The target is a cysteine proteinase inhibitor from Chenopodioideae.

Target sequence: MRRRSICSAQPTKNLGGLQPVEPTNPKIQEIAAWAVEEHNKEQGTCLEYEKVLKAEQQVVAGMMYYIELEAANGCLMNKYFAKVFDQSWTQTRKLEEFKCMRQDNERIAIAN

Starting nanobody, numbered sequentially along the chain: QVKLQESGGGLVQPGGSLRLSCASSVPNFNLDVRGWYRQAPGKQRELVAGISSRGRIHYADSVKGRFTISRDDAKNTVFLQMNSLTTEDTAVYYCNAFLQTPRGLSEYWGQGTQVTVSS

This is the structural model for those sequences.
């Protein structure tokens, strides 16, 4: 579980701008599942979202999410990176980047 | 700002059930996530269940199949139905919510409600 700092003003968060988010956070899981679905629509694939491995967020007049997730591509479980912009008060969400992580491709090739 | 009020805690025997409620001062759909956390004495607070504004649900492994999160948007309320309770479920249960603003993400907590599972 993550708690906010007691200090109401914490300007140090501007360095790098990225803050970790628990993979089990329901919002992160929703964003990750959405990213897989959006990627499928854009690329004509049939990936099946499985879980979040790691996530970070960044305040950008809204939120930018940086998510490592697992999804099944047929019988193969691969790791993916997704970058998602979300602005809740305008109901705006955009998939900025979605890519297969190289290390998963190497592991799959070796193990199979 | 956002006010959260839990209710429904209490003492129950093992195998029993309780239903927790968390009312919000703002509509459910304005909140990014509504969640239930719990904290047992001497332990870190842990996520039990959560529900996003678009209806995606998550459960901790320890409660899957026994607990059900739901919401009533007309009453701005989320619920946690807890069945088949064990002594391991004894904790203070907190509801929380997240609100996204142009300046960042604001997190809100209720005061907590005690759940005690004991013979």
């Amino acid at each position: 579980m993550r708690r906010r700092s007691i200090c109401s003003a914490q300007p140090t968060k501007n360095l790098g701008g990225l803050q970790p988010v628990e993979p089990t956070n329901p919002k992160i899981q929703e964003i990750a599942a959405w990213a897989v679905e959006e990627h499928n629509k854009e690329q004509g694939t049939c990936l099946e979202y499985e879980k979040v491995l790691k996530a970070e967020q960044q305040v950008v007049a809204g939120m930018m999410y940086y998510i490592e997730l697992e999804a099944a591509n047929g019988c193969l479980m691969n790791k993916y990176f997704a970058k998602v912009f979300d602005q809740s008060w305008t109901q705006t969400r955009k998939l900025e980047e979605f890519k297969c992580m190289r290390q998963d491709n190497e592991r799959i090739a070796i193990a199979n | 700002q956002v006010k959260l009020q839990e209710s429904g805690g209490g003492l129950v025997q093992p195998g029993g059930s309780l239903r927790l409620s968390c009312a919000s001062s703002v509509p459910n759909f304005n909140l990014d996530v509504r969640g239930w956390y719990r904290q047992a004495p001497g332990k870190q607070r842990e996520l039990v269940a959560g529900i996003s504004s678009r209806g995606r649900i998550h459960y901790a492994d320890s409660v899957k199949g026994r607990f059900t999160i739901s919401r009533d948007d007309a009453k701005n309320t989320v619920f946690l139905q807890m069945n088949s309770l064990t002594t391991e479920d004894t904790a203070v249960y907190y509801c929380n919510a997240f609100l996204q603003t142009p300046r960042g993400l604001s997190e809100y907590w209720g005061q907590g409600t005690q759940v005690t599972v004991s013979s």

All structures and binding effects described here are computational predictions, with no input from experimental measurement.

For the R56S/P102V/G104R/L105V mutant, predicted binding to the target deteriorates. In the parent sequence, CDR2 residue R56 lies against target Q29, E30 and A33, and CDR3 residue P102 rests on target W89, while G104 and L105 only graze the surface. The mutant cannot be placed reliably, and the loss cannot be assigned to any one substitution.

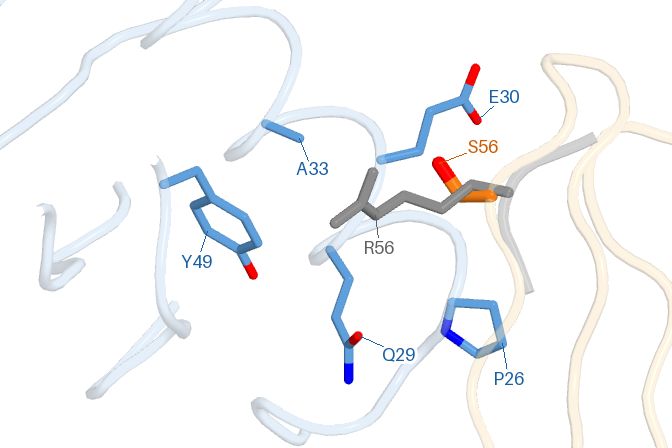
R56S near target Q29, E30 and A33, with the old side chain gray, the new one orange and target residues blue. Each close-up shows one of several predicted models, with close polar atoms joined by dashes; some don't hold up in repeat predictions, and the text doesn't count them.

Carrying E107M, the binder is expected to attach less firmly. CDR3 residue E107 has no persistent target contact in the parent sequence, and the mutant has no dependable binding mode, so the contacts leave this result unexplained.

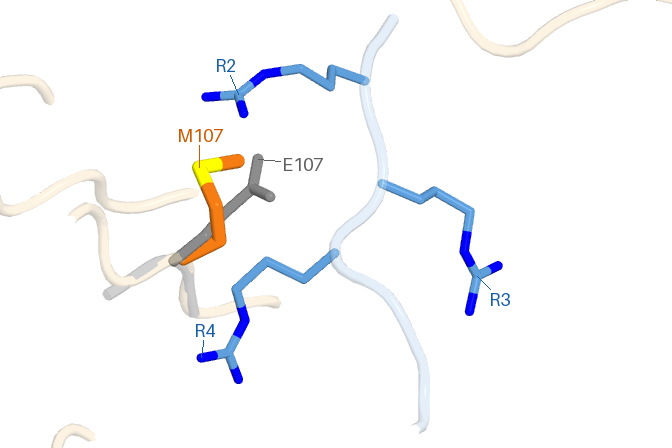
E107M with target R2, R3 and R4.

With V33E, the modelled complex appears less stable than that of the parent sequence. CDR1 residue V33 sits against target P26 and K27. The mutant's placement is uncertain, but a longer, charged side chain may fit poorly beside the nonpolar proline ring, despite the nearby lysine.

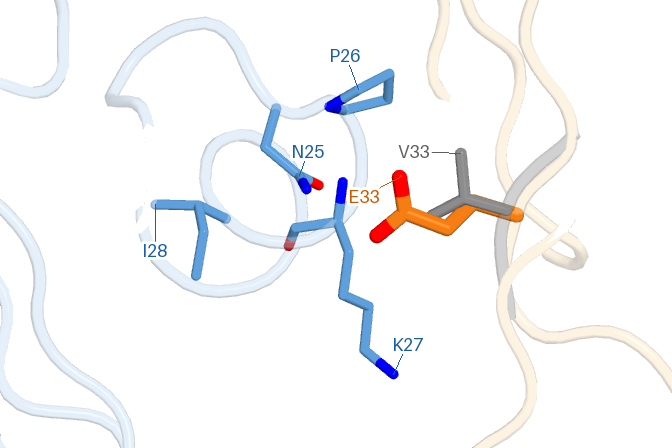
V33E beside target P26 and K27.

With S53R, Q100R, P102F and S106G, the binder is predicted to hold the target less firmly. In the parent sequence, CDR3 residue Q100 hydrogen-bonds to target D86 and S88, and P102 meets target W89; S53 and S106 contribute little contact. No reliable pose emerges. Arginine at position 100 might be repelled by target K27, although its effect is not isolated.

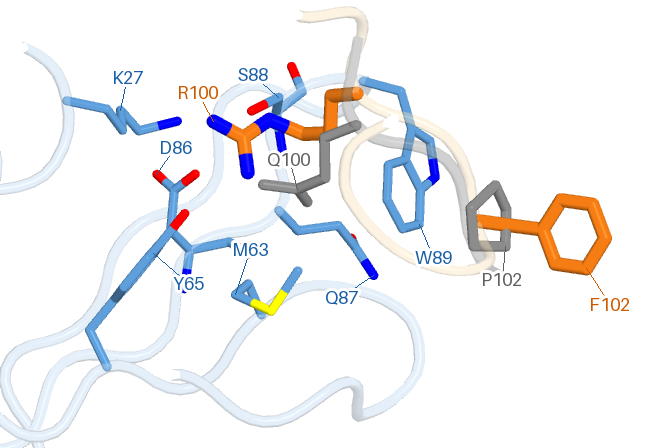
Q100R and P102F with target K27, D86, S88 and W89.

Under H58F, Q100E and L105N, the computed affinity moves upward. CDR2 position 58 exchanges contact with target T24 for E30 while retaining Q29. Binder E100 gives up the glutamine's hydrogen bond to target D86, now a like-charged neighbor, but forms a salt bridge with K27 and hydrogen bonds to Y65 and the backbone of Q87 and S88. Binder N105 hydrogen-bonds to target Q57 and Y65, which leucine's side chain cannot do, and binder F98 gains contact with target K27. The richer polar network plausibly helps, and all three substitutions enter the parent sequence.

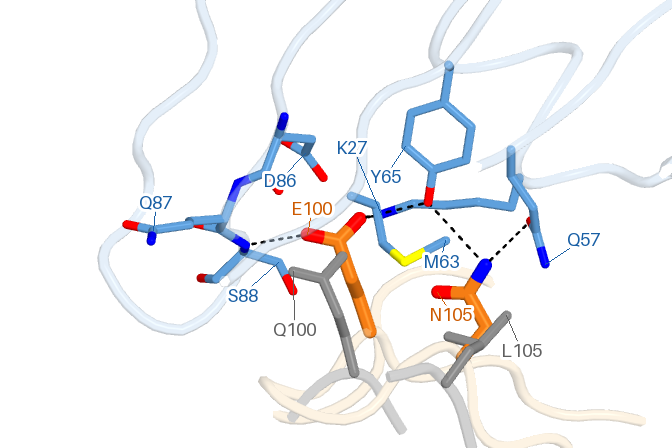
Q100E and L105N among target K27, Q57, Y65 and S88.

Predicted binding by the D32L mutant trails that of the parent sequence by a wide margin. CDR1 residue D32 forms a salt bridge with target K27 and a hydrogen bond to target S88. Leucine's side chain can supply neither, which probably explains why the mutant finds no settled position.

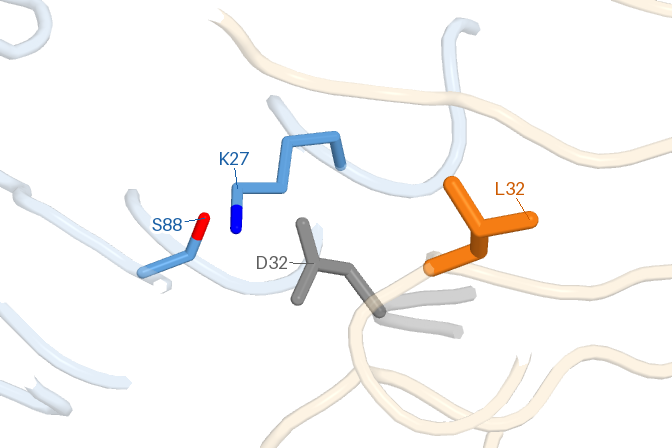
D32L beside target K27 and S88.

For the R54K/T101P/P102G mutant, modelled binding deteriorates sharply. CDR2 residue R54 pairs with target E30 in the parent sequence, while T101 brushes target W89 and P102 rests against it. The mutant's pose is unresolved. Lysine preserves the charge, so shifting the proline and introducing a flexible glycine may be the greater disturbance, perhaps reshaping CDR3.

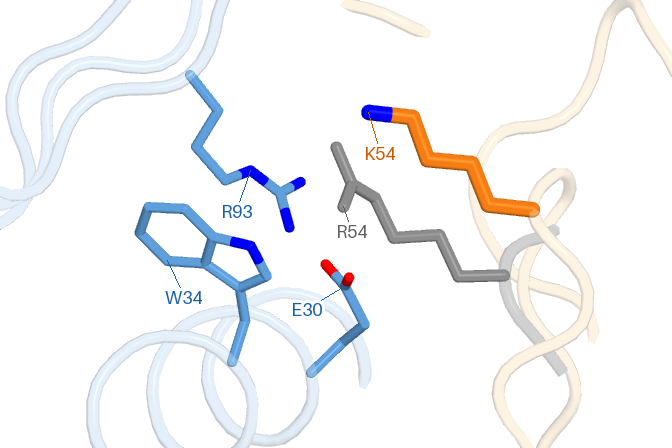
R54K near target E30, W34 and R93.

Carrying V33A, the binder is expected to attach more firmly. Alanine keeps valine's contacts with target P26 and K27. Elsewhere, binder E100 and N105 settle against target Y65 and Q57, respectively, and binder E107 gains a hydrogen bond to target N25, although E100 loses its bond to the target Q87 backbone. The smaller side chain may permit closer seating. V33A is carried forward.

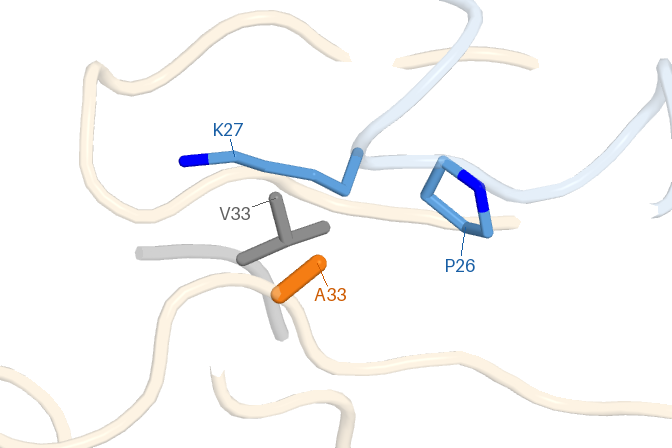
V33A against target P26 and K27.

With S53R, the modelled complex appears about as stable as before. CDR2 residue S53 has no lasting target contact, and arginine only skims target S88. Binder R54 trades its packing against target E30 and R93 for a salt bridge with E30, while binder E107 loses its bond to target N25. These changes may offset one another, and the parent sequence is retained.

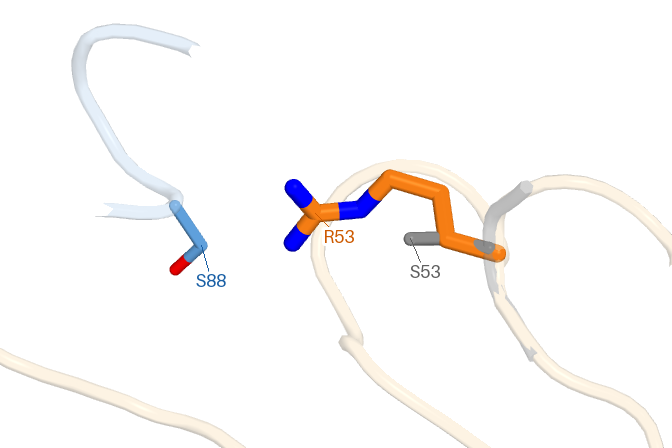
S53R near target S88.

With S53R, R54S, F98N and N105L, the binder is predicted to hold the target more firmly. Binder R53 again just reaches target S88. Serine at position 54 abandons contact with target E30 but removes a positive charge near target R93. In CDR3, N98 hydrogen-bonds to target N25, replacing phenylalanine's packing against N25 and K27. The restored L105 lacks asparagine's side-chain hydrogen bonds, but lies against target K27 and bonds to target Q57 through its backbone. Binder E100 also packs against K27, while its own backbone loses a bond to target S88. S53R was neutral alone, so the gain probably involves the other substitutions. This mutant becomes the parent sequence.

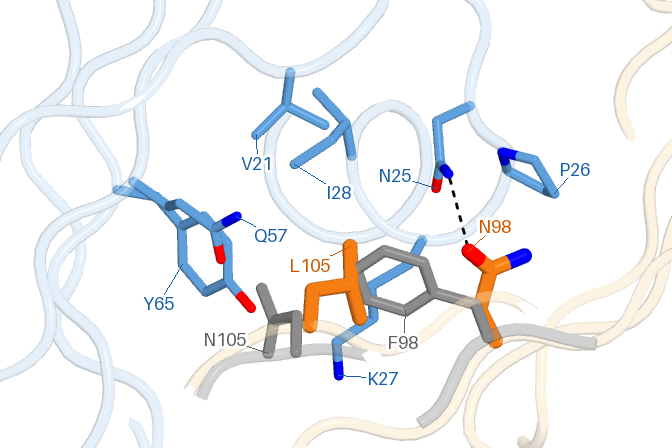
N105L and F98N around target N25, K27 and Q57.

Under F29L, S52D and E100V, the computed affinity drops steeply, and no credible pose remains. Valine cannot reproduce binder E100's salt bridge with target K27 or its side-chain hydrogen bonds. Aspartate at CDR2 position 52 would also put a negative charge beside target E30, where serine sits. Either could be costly, whereas binder F29 has no regular target contact to lose.

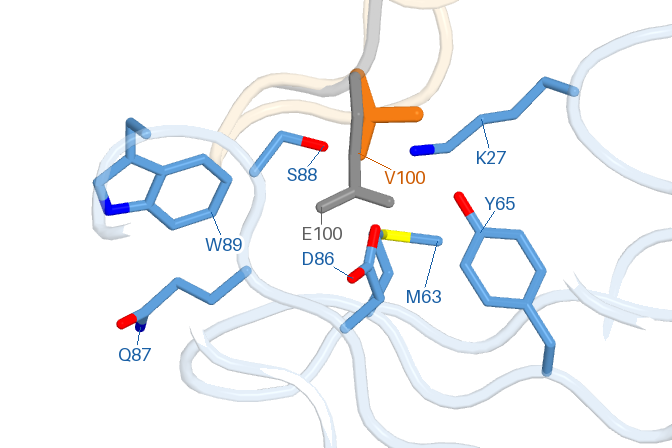
E100V with target K27, Y65, D86 and S88.

Predicted binding by the F29P/S52Y/R56T/R103G mutant falls far behind that of the parent sequence. Threonine cannot maintain the salt bridge that binder R56 now makes with target E37, and tyrosine may be too bulky where binder S52 meets target E30. Binder F29 and R103 make little or no contact, though proline and glycine could alter their loops. The mutant's placement is too uncertain to distinguish these explanations.

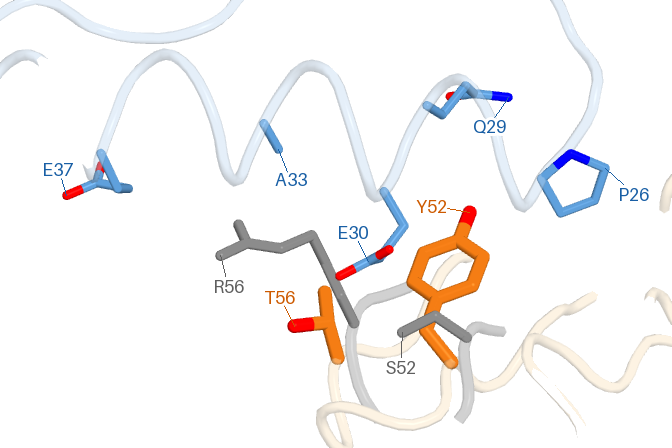
S52Y and R56T near target E30, A33 and E37.

For the A33V mutant, predicted binding deteriorates. Valine touches target P26 and K27 just as alanine does, and binder N98 gains contact with K27, but binder L105 loses its backbone hydrogen bond to target Q57. Alanine thus outperforms valine in a second background, suggesting that space here is limited.

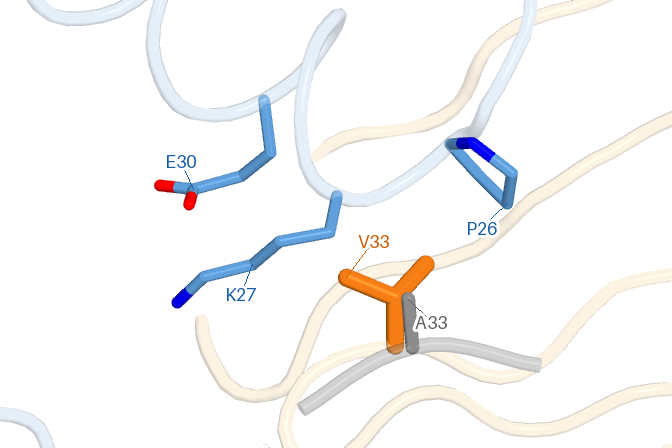
A33V beside target P26, K27 and E30.

Carrying N30S, R34M and I57T, the binder is expected to attach with about equal firmness. Binder positions 30 and 57 stay clear of the target, and position 34 only grazes target P26 with either side chain, which probably accounts for the tolerance. Binder F58 gains contact with target A33 without evident benefit, and the parent sequence stands.

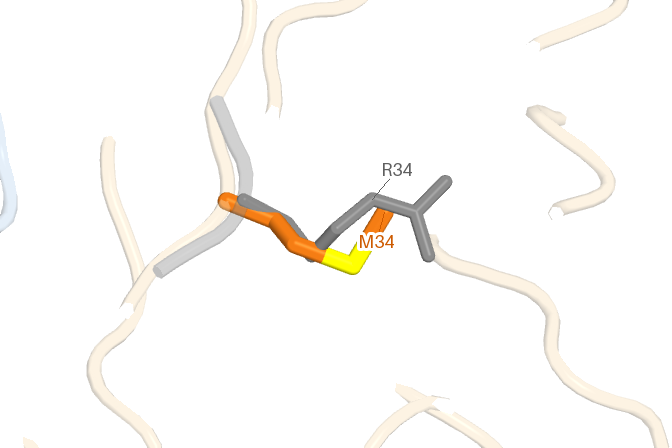
R34M, with no target residue close enough to be drawn.

With D32T, N98R and L105I, the modelled complex appears much less stable and has no well-defined arrangement. Threonine removes binder D32's charge pairing with target K27, and arginine brings a positive charge near that lysine, where binder N98 bonds to target N25. Isoleucine may also fit against K27 differently from binder L105. The result echoes D32L, though any of the three could contribute.

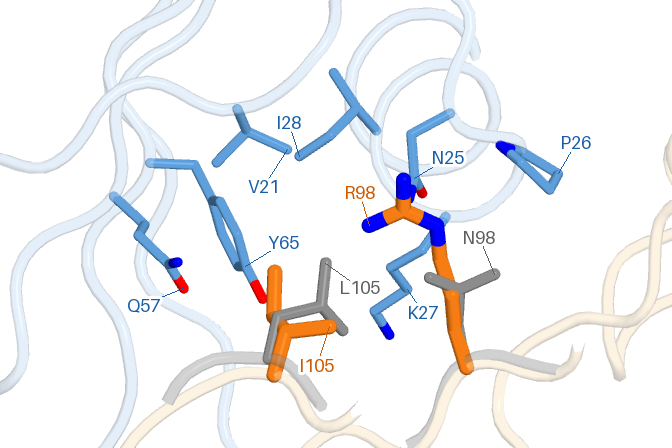
L105I and N98R with target N25, K27 and Q57.

With R34M, I57T, F58H and N98I, the binder is predicted to hold the target far less firmly, in no reliable orientation. The first two substitutions were tolerated earlier, which points toward the others. Histidine offers a smaller, more polar ring where binder F58 meets target Q29, E30 and Y49, and isoleucine cannot replace binder N98's side-chain hydrogen bonding at target N25.

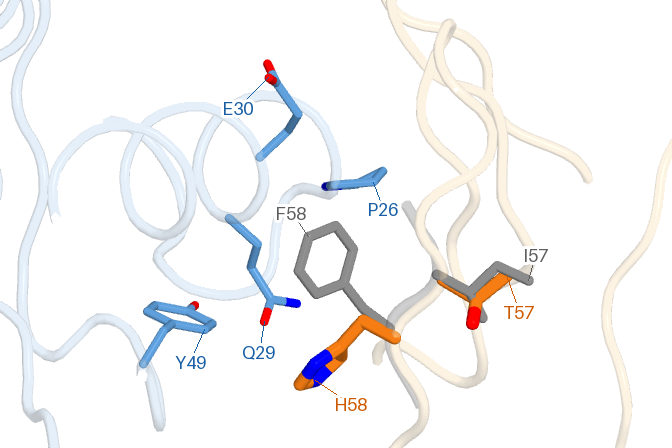
F58H and I57T near target Q29, E30 and Y49.

Under R34M, N98E, P102R and E107F, the computed affinity moves sharply downward. Binder N98 and E107 both hydrogen-bond to target N25 in the parent sequence, and binder P102 rests on target W89. The mutant cannot be positioned with confidence, but disruption of these CDR3 contacts is a likelier cause than the previously tolerated R34M.

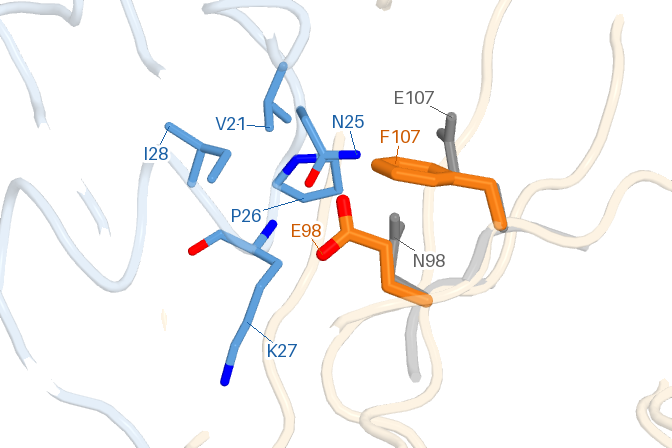
N98E and E107F around target N25 and K27.

Predicted binding by the N30S mutant resembles that of the parent sequence. Neither asparagine nor serine at this CDR1 position engages the target consistently, and the substitution is not retained.

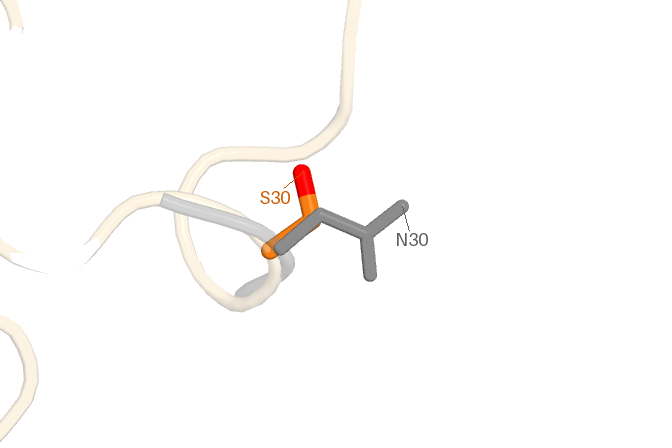
N30S, with no target residue close enough to be drawn.

For the R34N/I51L/S52T mutant, modelled binding persists essentially unchanged. Binder positions 34 and 51 still only brush target P26. Binder T52 keeps serine's contact with target E30 and adds P26, while binder S54 gains a hydrogen bond to E30 and R56 leans against it. These additions bring no clear advantage, and the parent sequence is kept.

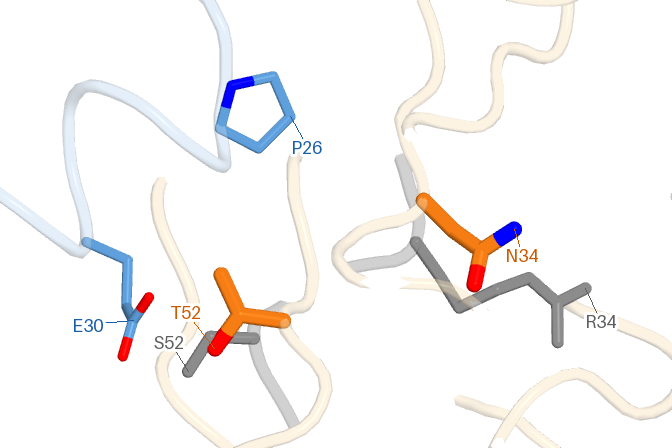
S52T and R34N near target P26 and E30.

The best design overall carries V33A, S53R, R54S, H58F, F98N and Q100E relative to the start. It is predicted to bind far better than the starting nanobody, with moderate confidence in the modelled interface.

Final sequence: QVKLQESGGGLVQPGGSLRLSCASSVPNFNLDARGWYRQAPGKQRELVAGISRSGRIFYADSVKGRFTISRDDAKNTVFLQMNSLTTEDTAVYYCNANLETPRGLSEYWGQGTQVTVSS

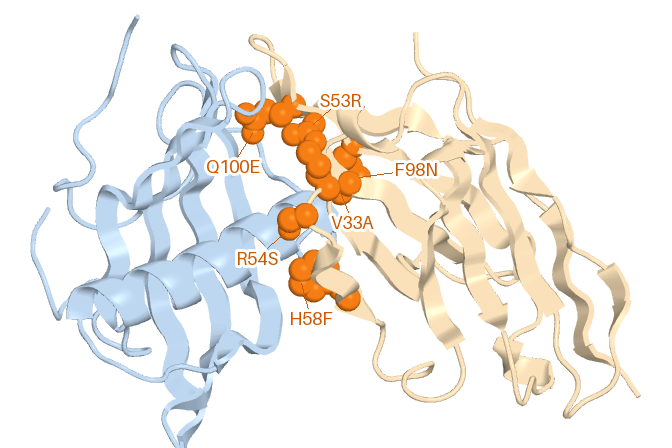
The final complex, with the target pale blue, the binder pale orange and side chains that differ from the start as orange spheres.

The predictions favor a binder that surrounds target K27, with acidic side chains at positions 32 and 100 that also hydrogen-bond to target S88, a small alanine at 33 and leucine at 105. Binder N98 and E107 supply polar partners for target N25, P102 covers target W89, and framework L47 meets target T24 and P26. Along the target helix, the favored arrangement is serine or threonine at 52 beside E30, phenylalanine at 58 against Q29, E30 and nearby Y49, and arginine at 56 reaching E37.

The clearest changes to avoid are leucine at binder position 32, anything bulkier than alanine at 33 and methionine at 107. Losing the acid at 100, replacing R56, N98 or P102, and placing an acidic or large residue at 52 also appear unfavorable, though only in combination with other substitutions. Binder positions 30, 34, 51, 53 and 57 tolerate some variation with little predicted effect.